# Substitutions in a minibinder against ribosomal protein uS5

The target was small ribosomal subunit protein uS5.

Target sequence: MQFNKRIDANQLDMKEQVVDIRRVTKVVKGGRNFRFAALVVVGDENGHVGVGTGKAMEIPDAIRKGIQAAKKNLLLVPTVGTTVPHEVIGHFGAGNVLIMPAKEGTGIIAGGPVRAVLELAGIKDVRAKSLGTNNSRNMVSATMDGLRQLKRAEDVAKLRGKSVEELLG

Starting binder sequence: NRFFLNLMEGPDARVLPESLAEPRTHIVRFENRAIDERAVLTFVYDDDLNVVSQELRPGTPADLQ

The two are predicted to dock like this:
């Protein structure tokens, strides 16, 4: 496991996308309270992407907390040209997401929650398929798990006995 | 808002893919197909992620396009 330095999101041009919002019930003294839980993806469209959740009485506050949580959970995604270096399957809970390289011009072929992660990571050409649950949290988290498994282009080139340029070719 | 709370009740409530409006404007669209209801929340953050304005309105099928 690599030594993890925390990525400083404040120095990145971050965009955010809300993937899901759910009403949650909290039992308190005197009855029920309602809170909202927001699932948010942030990214700079240049390799950095993060996912977070936030809970609050009001939706904009829940989203704000989700953005802040996602910025503390950034991943730097290795790419090869406009795509990912190799195929991978991410896992989280009942979620399984297959992520496959695609040739330039393909675009992002993925369902909404998975697409949000790939888009904000800055991946231009990729195919992804959810193989498990349709739960947005599991799909997004499984996608992040898959991206975390990706090897750098240099490492893939070594495994195949090629230069990085040949791999991109 | 009782309308919105009812819309967001249960497993059929969902958020549609977000399209960010400029500048720092968020338009979040909600749908609950089980009760055939929709809502649109528009809000704006400042640079410190404080909410400086927000509007929640009932949605129409056109809002889901």
């Amino acid at each position: 496991m690599q030594f993890n330095k925390r990525i400083d999101a404040n120095q990145l041009d971050m965009k955010e996308q809300v993937v899901d919002i759910r009403r949650v019930t909290k039992v308190v003294k005197g009855g029920r309270n309602f809170r909202f839980a927001a699932l948010v993806v942030v990214g700079d469209e240049n390799g950095h992407v993060g996912v977070g959740t936030g809970k609050a009485m009001e939706i904009p506050d829940a989203i704000r907390k989700g953005i802040q949580a996602a910025k503390k959970n950034l991943l730097l995604v290795p790419t090869v040209g406009t795509t990912v270096p190799h195929e991978v399957i991410g896992h989280f809970g009942a979620g399984n997401v297959l992520i496959m390289p695609a040739k330039e011009g393909t675009g992002i072929i993925a369902g909404g929650p998975v697409r949000a992660v790939l888009e904000l990571a800055g991946i231009k050409d990729v195919r992804a398929k959810s193989l498990g649950t349709n739960n947005s949290r599991n799909m997004v988290s499984a996608t992040m798990d898959g991206l975390r498994q990706l090897k750098r282009a240099e490492d893939v080139a070594k495994l195949r006995g090629k230069s990085v340029e040949e791999l991109l070719g | 808002n009782r309308f919105f709370l009812n819309l967001m009740e249960g497993p059929d409530a969902r958020v549609l893919p977000e399209s960010l409006a400029e500048p720092r404007t968020h338009i979040v669209r909600f749908e609950n197909r089980a009760i055939d209801e929709r809502a649109v929340l528009t809000f704006v953050y400042d640079d410190d992620l404080n909410v400086v304005s927000q509007e929640l309105r009932p949605g129409t099928p056109a809002d889901l396009q």

All structures and binding effects described here were computed, and none was measured.

## 1. Y45F

Binder Y45, on strand 3, lay against target helix residues I63, R64 and I67 and hydrogen-bonded to the backbone of P60 and R64. Judged against the starting design, Y45F conferred improved predicted binding, and the variant became the parent for the next trial.

F45 lost the hydrogen bonds but kept the packing and extended it to target P60. This largely nonpolar patch probably suited a plain ring better than a hydroxyl group, which is costly to remove from water.

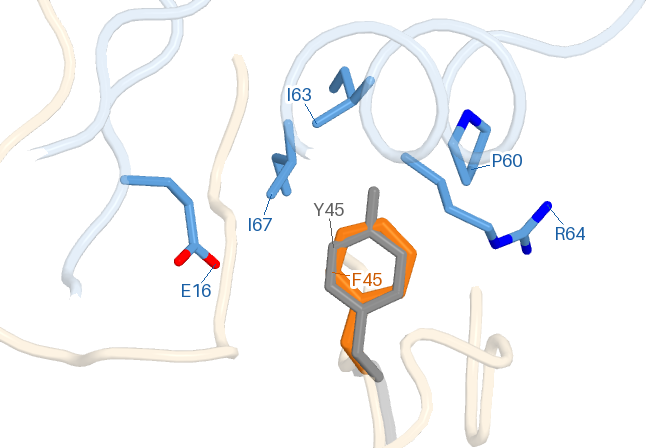
Y45F near target E16, P60, I63, R64 and I67, with the old side chain gray, the new one orange and target residues blue. These views use one predicted model apiece and draw its polar contacts as dashes; the discussion ignores those that don't recur across predictions.

## 2. V28L

Binder V28, on strand 2, only grazed target I21. Checked in silico, V28L looked like a large upgrade, and it was carried forward.

L28 packed against target V18, while binder L5 gained contact with target F36. Leucine's extra carbon probably let it reach a hydrophobic strand surface that valine was too short to cover.

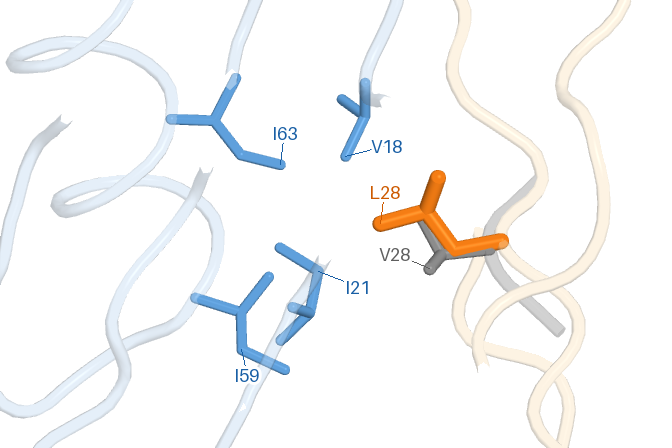
V28L near target V18, I21, I59 and I63.

## 3. H26K

Binder H26, on strand 2, rested on target E16 and hydrogen-bonded to it. The takeaway for H26K was that predicted binding deteriorated sharply, so histidine stayed.

K26 formed a salt bridge with target E16, but binder L28 lost its contact with target V18. A charge pair made by a flexible lysine was apparently a poor replacement for a compact, hydrogen-bonding ring.

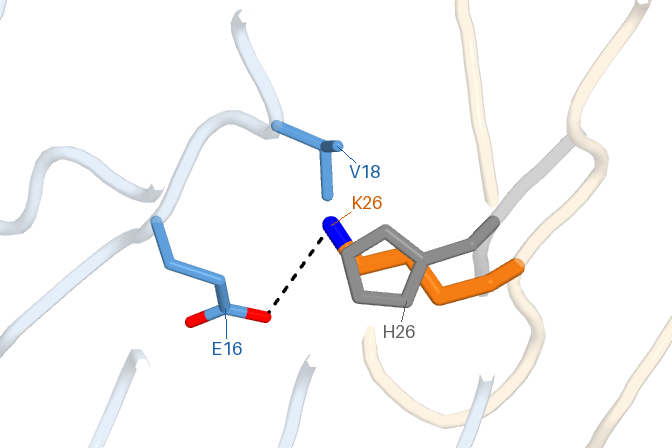
H26K near target E16 and V18.

## 4. F43I+Q54E

Binder F43, on strand 3, covered target P60 and I63, while binder Q54, on strand 4, scarcely reached P60. Given F43I+Q54E, predicted binding rose, and both substitutions entered the parent.

I43 kept only the contact with target P60, and E54 now packed there too. Elsewhere, binder M8 gained contact with target R22, and binder P17 with target V18. The smaller residue at position 43 may have let the binder settle differently, but neither substitution was tested alone.

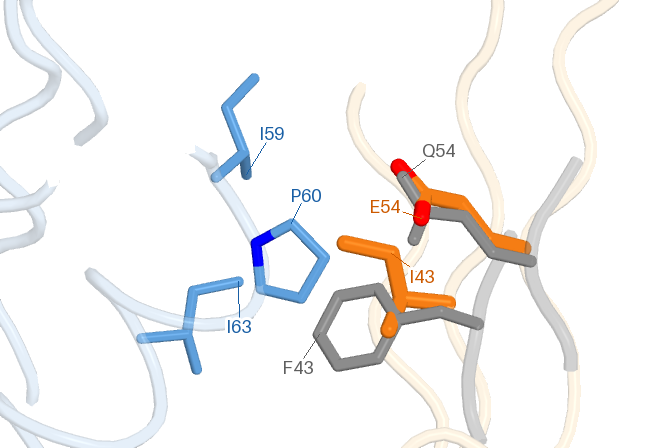
F43I+Q54E near target I59, P60 and I63.

## 5. H26F

In the new parent, binder H26 touched target E16, V18 and I63 and still hydrogen-bonded to E16. On a quick computational pass, H26F seemed to hurt binding, and it was set aside.

F26 kept the packing and added target I67, but could not form the hydrogen bond. A nonpolar ring probably left the target's carboxylate less well satisfied.

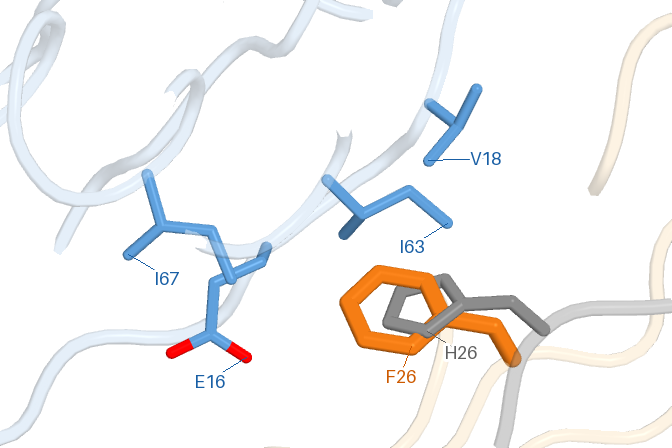
H26F near target E16, V18, I63 and I67.

## 6. L5V+S19D

Binder L5, on helix 1, touched target R23 and F34, and its backbone hydrogen-bonded to R23. Binder S19, on strand 1, touched target Q17 and hydrogen-bonded to the backbone of target V18. Relative to the parent, L5V+S19D conferred greatly diminished predicted binding and was discarded.

V5 kept only its backbone bond, while D19 lost the hydrogen bond and merely brushed target Q17. Either valine's shorter reach or the loss of serine's donor hydroxyl could have been responsible.

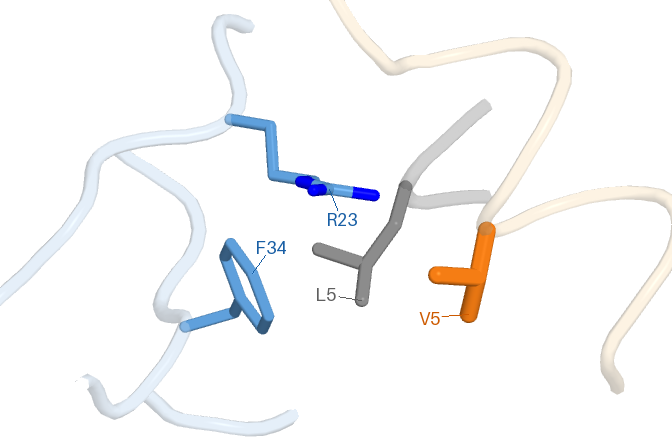
L5V near target R23 and F34.

## 7. V15L

Binder V15, on strand 1, made marginal contact with target I21. When modelled, V15L looked like a downgrade, and valine was retained.

L15 reached target V18 and D20, but binder L5, M8 and E9 lost packing on target F34, R22 and R23, respectively. The longer side chain may have won its local contacts by displacing the region around helix 1.

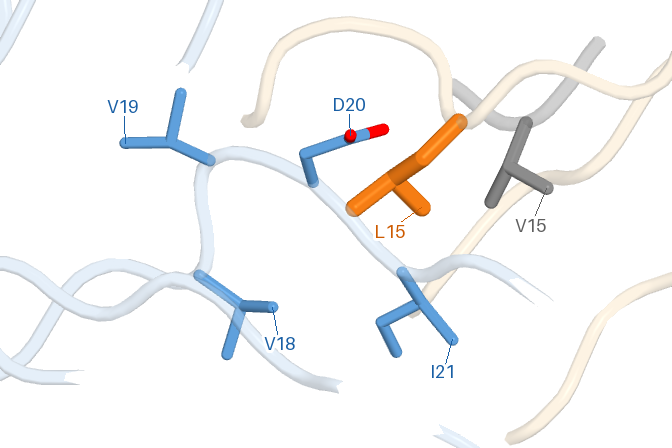
V15L near target V18, V19, D20 and I21.

## 8. F45E

Binder F45 sat against target P60 and I63. The predicted result of F45E was a severe deterioration in binding, and the parent stood.

E45 lost that packing and lay close to target E16. The substitution probably paid twice, by uncovering a hydrophobic patch and by bringing negative charges together.

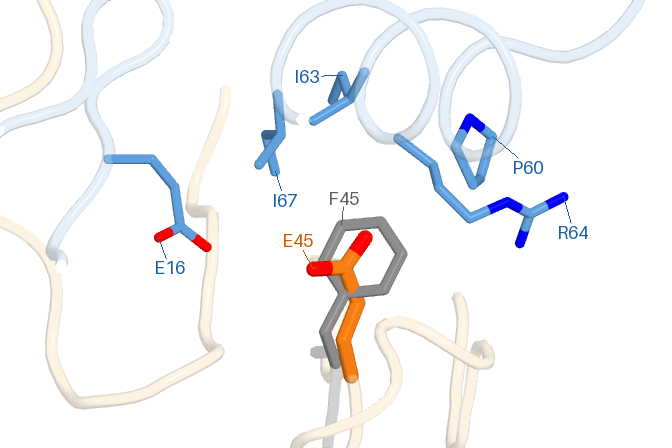
F45E near target E16, P60, I63, R64 and I67.

## 9. H26W

Binder H26 joined target E16 by a hydrogen bond and packed among target E16, V18 and I63. With H26W, predicted binding dropped steeply, and the substitution was not kept.

Like phenylalanine, tryptophan added contact with target I67 and lost the hydrogen bond. Its bulk may explain the larger penalty. Lysine, phenylalanine and tryptophan together suggested that this site preferred a residue both compact and polar.

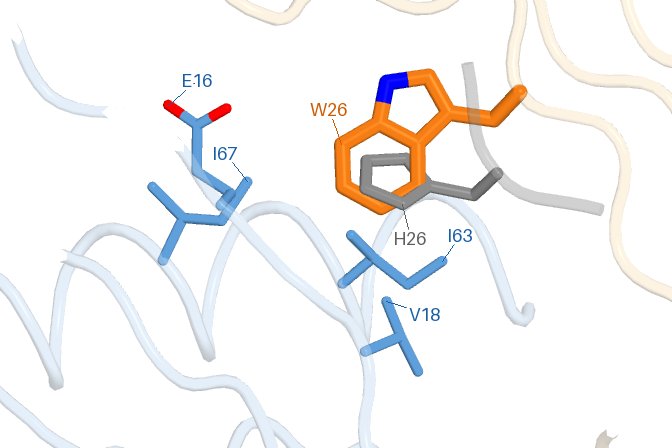
H26W near target E16, V18, I63 and I67.

## 10. A21Y

Binder A21, in a loop, touched target K15. At a glance, A21Y seemed to hurt predicted binding, so alanine remained.

Y21 found no consistent partner on the target. A methyl group probably fitted where the loop approached K15, whereas a large ring could not.

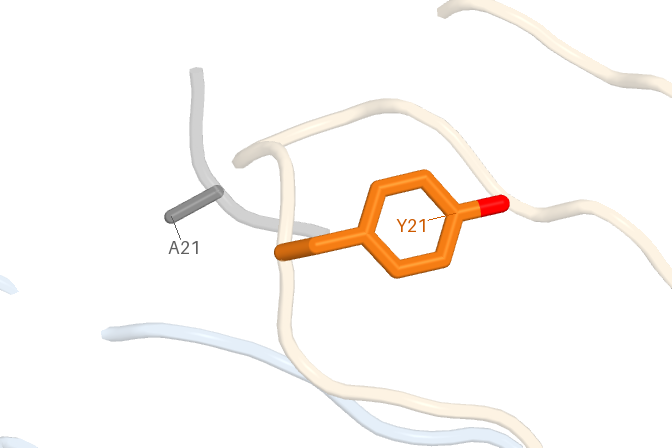
A21Y, with the old binder laid onto the new pose and no target residue near enough to draw.

## 11. V51Q

Binder V51, also in a loop, leaned on target P60. Compared with the parent, V51Q conferred diminished predicted binding and was dropped.

Q51 still touched P60, although binder L5 and E9 lost packing on target R23. The local contacts did not explain the result, but a flexible, polar amide may match a proline ring less well than valine does.

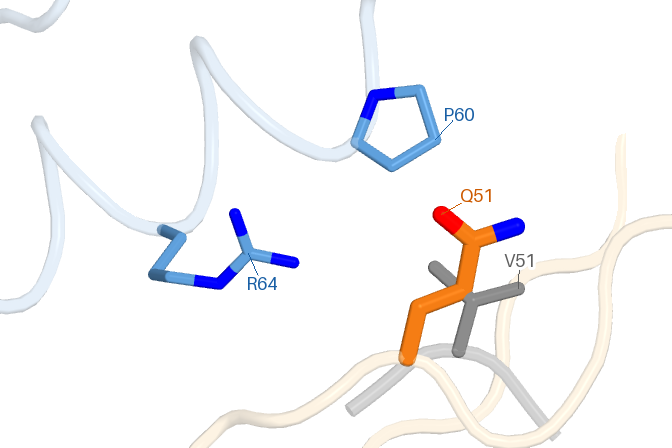
V51Q near target P60 and R64.

## 12. P17F

Binder P17, on strand 1, lay against target V18 and V19. In silico, P17F looked like a major downgrade, and proline stayed.

F17 made no lasting target contact, and nearby binder S19 lost its packing on target Q17. In this variant the ring apparently failed to settle against the target strand, leaving proline's contacts unreplaced.

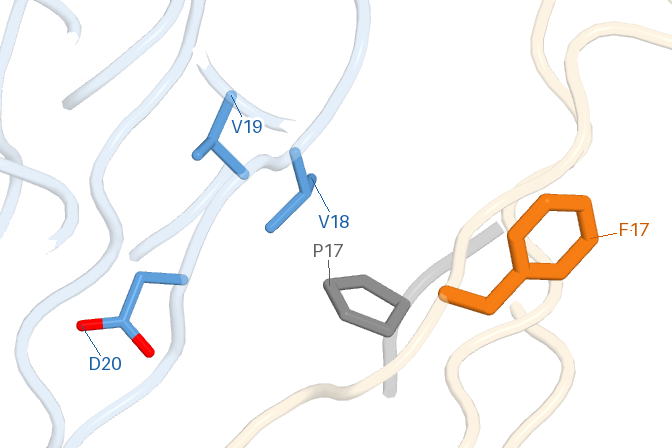
P17F near target V18, V19 and D20.

## 13. M8Y+P17R

Binder M8, on helix 1, nestled among target I21, R22, R23 and F36, while binder P17 touched target V18 and V19. For M8Y+P17R, the conclusion was that predicted binding deteriorated greatly, and neither substitution was kept.

The variant could not be placed reliably on the target, so its contacts offered no explanation. Tyrosine may have crowded the methionine site, or arginine may have suited the valines poorly.

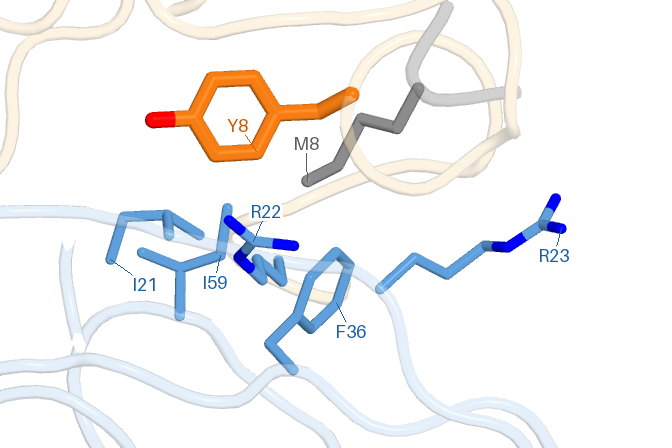
M8Y, with the variant laid onto the parent's pose, near target I21, R22, R23, F36 and I59.

## 14. M8L+P17I

This trial again replaced binder M8, which touched target I21, R22, R23 and F36, and binder P17, which touched target V18 and V19. Given M8L+P17I, predicted binding stayed about level, and the parent was retained.

L8 kept all of methionine's partners except target I21, while I17 packed on target V18, D20 and I21. Aliphatic replacements thus seemed tolerable together, although a gain at one position could have hidden a loss at the other.

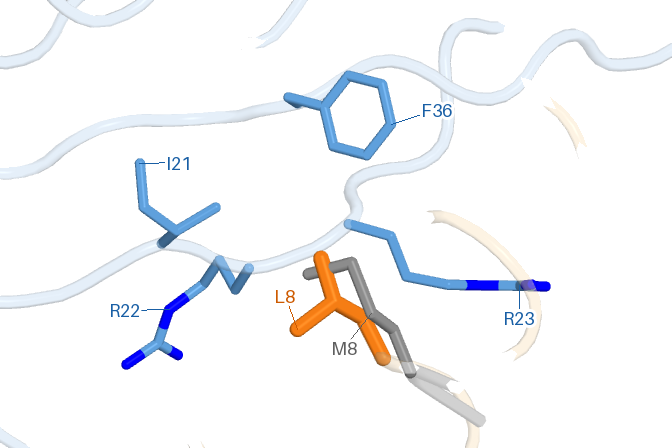
M8L near target I21, R22, R23 and F36.

## 15. S19Y+L28Y

Binder S19 touched target Q17 and hydrogen-bonded to the target V18 backbone, and binder L28 now rested on target I21. A brief look at S19Y+L28Y suggested serious harm to predicted binding, and the pair was rejected.

Y19 had no stable target contact, whereas Y28 spread across target V18, I21 and I63. The lost serine bond or crowding at position 28 could each have contributed.

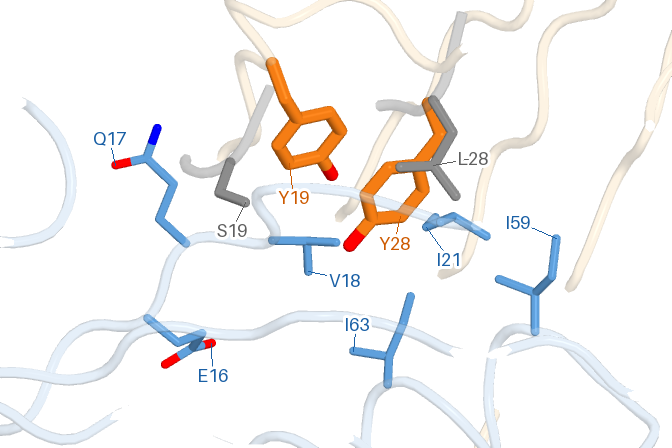
S19Y+L28Y near target E16, Q17, V18, I21, I59 and I63.

## 16. S19N

Here binder S19, the partner of target Q17 and the V18 backbone, was changed alone. Judged against the parent, S19N conferred weaker predicted binding, so serine stayed.

N19 lost the hydrogen bond and hardly met Q17, and binder H26 lost its bond to target E16. As with aspartate and tyrosine, a larger side chain apparently could not reproduce serine's close approach to the target strand.

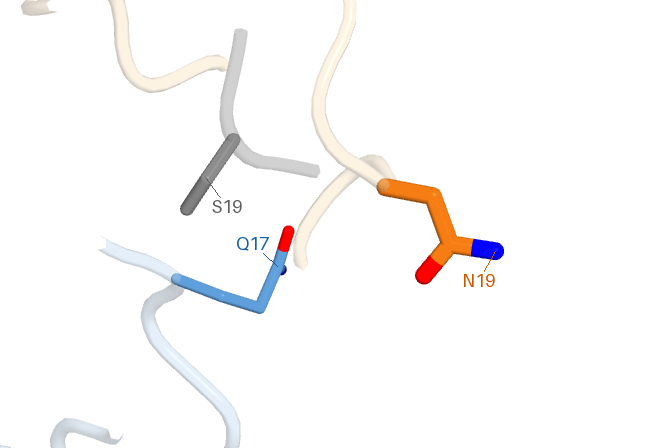
S19N near target Q17, with the old binder laid onto the new pose.

## 17. L5Y+P17Y

Binder L5 touched target R23 and F34, with a backbone hydrogen bond to R23, and binder P17 covered target V18 and V19. Checked computationally, L5Y+P17Y looked like an even trade, and the parent was unchanged.

Y5 preserved leucine's contacts. Y17 lay along target V18 through I21 and hydrogen-bonded to the I21 backbone, so its hydroxyl may have supplied an anchor that phenylalanine lacked. However, binder H26 lost its bond to target E16, and binder V51 left target P60, perhaps offsetting those gains. The separate effects of the two tyrosines remained unknown.

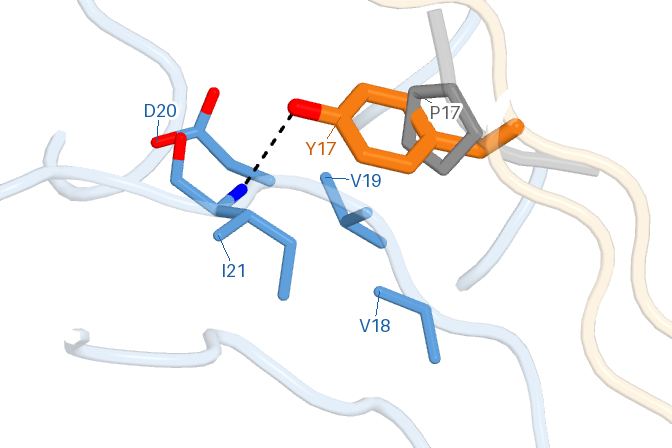
P17Y near target V18, V19, D20 and I21.

## 18. L49V

Binder L49, in a loop, packed against target R64 and I67, and its backbone hydrogen-bonded to R64. The upshot of L49V was a steep deterioration in predicted binding, and leucine was kept.

V49 still touched R64 but lost both I67 and the hydrogen bond. Shorter and branched closer to the backbone, valine probably could not hold the loop against the target helix.

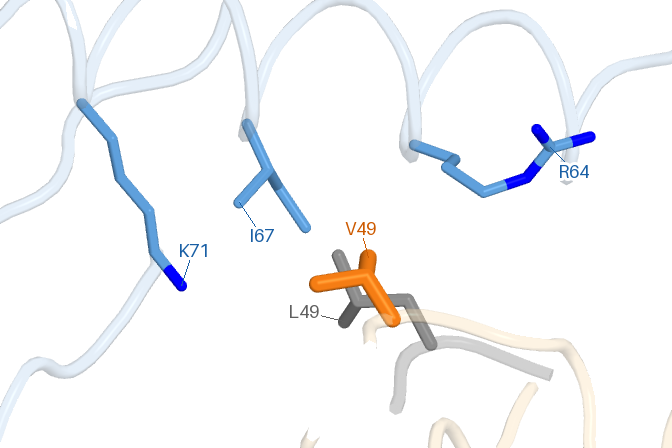
L49V near target R64, I67 and K71.

## 19. E9Y

Binder E9, in the loop after helix 1, lay against target R23 and formed a salt bridge with it. With E9Y, predicted binding dropped sharply, and glutamate was retained.

Y9 still packed on R23, but the salt bridge was gone, which suggested that charge mattered here. Binder M8 and P17 also lost contacts, though similar losses had accompanied many unrelated substitutions.

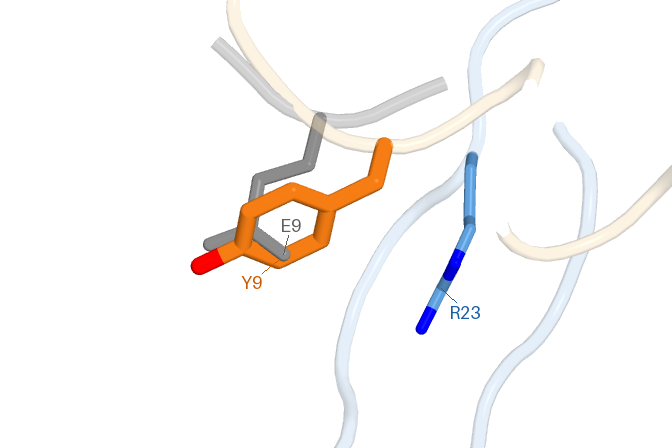
E9Y near target R23.

## The final design and the target's preferences

The best design of the series was the variant from trial 4, carrying V28L+F43I+Y45F+Q54E. It was predicted to bind far better than the starting design, and its interface was modelled with confidence.

Final binder sequence: NRFFLNLMEGPDARVLPESLAEPRTHILRFENRAIDERAVLTIVFDDDLNVVSEELRPGTPADLQ

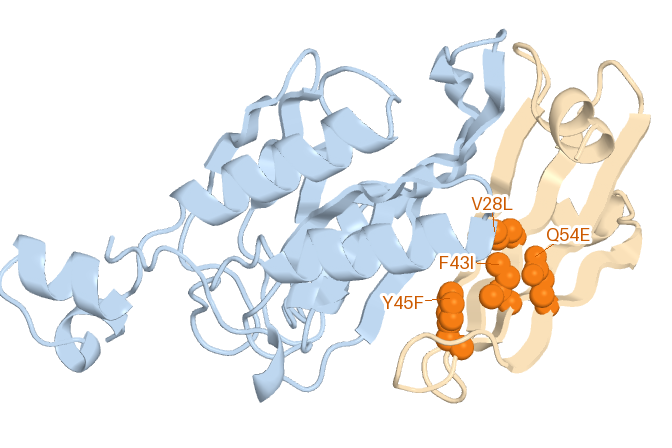
The final complex, with the target pale blue, the binder pale orange and side chains that differ from the start as orange spheres.

Along the target helix bearing I59, P60, I63, R64 and I67, the predictions favored mostly nonpolar cover, supplied by binder L41, I43, F45, L49 and V51. Phenylalanine did better than tyrosine at position 45, and position 49 appeared to need leucine's reach. Binder I43 and E54, both against target P60, were supported only as a pair.

Along the target strand from K15 to R23, the predictions favored a mixture of packing and closely fitted polar groups. On the binder, this meant a small hydroxyl at S19 for the target backbone, a compact polar ring at H26 for target E16, and a negative charge at E9 for target R23. Binder R24 also paired with target E16 but was never varied. Leucine was much preferred to valine at binder position 28, while binder F4, L5 and M8 together covered target F34 and F36. Binder positions 5, 8 and 17 tolerated paired substitutions that maintained their packing.

The predictions argued against an acid at binder position 45, lysine or larger rings at 26, added bulk at 15, 19 and 21, phenylalanine at 17, valine at 49, glutamine at 51 and tyrosine at 9. Additional contacts alone were a poor guide, since several larger side chains touched more of the target while predicted binding fell.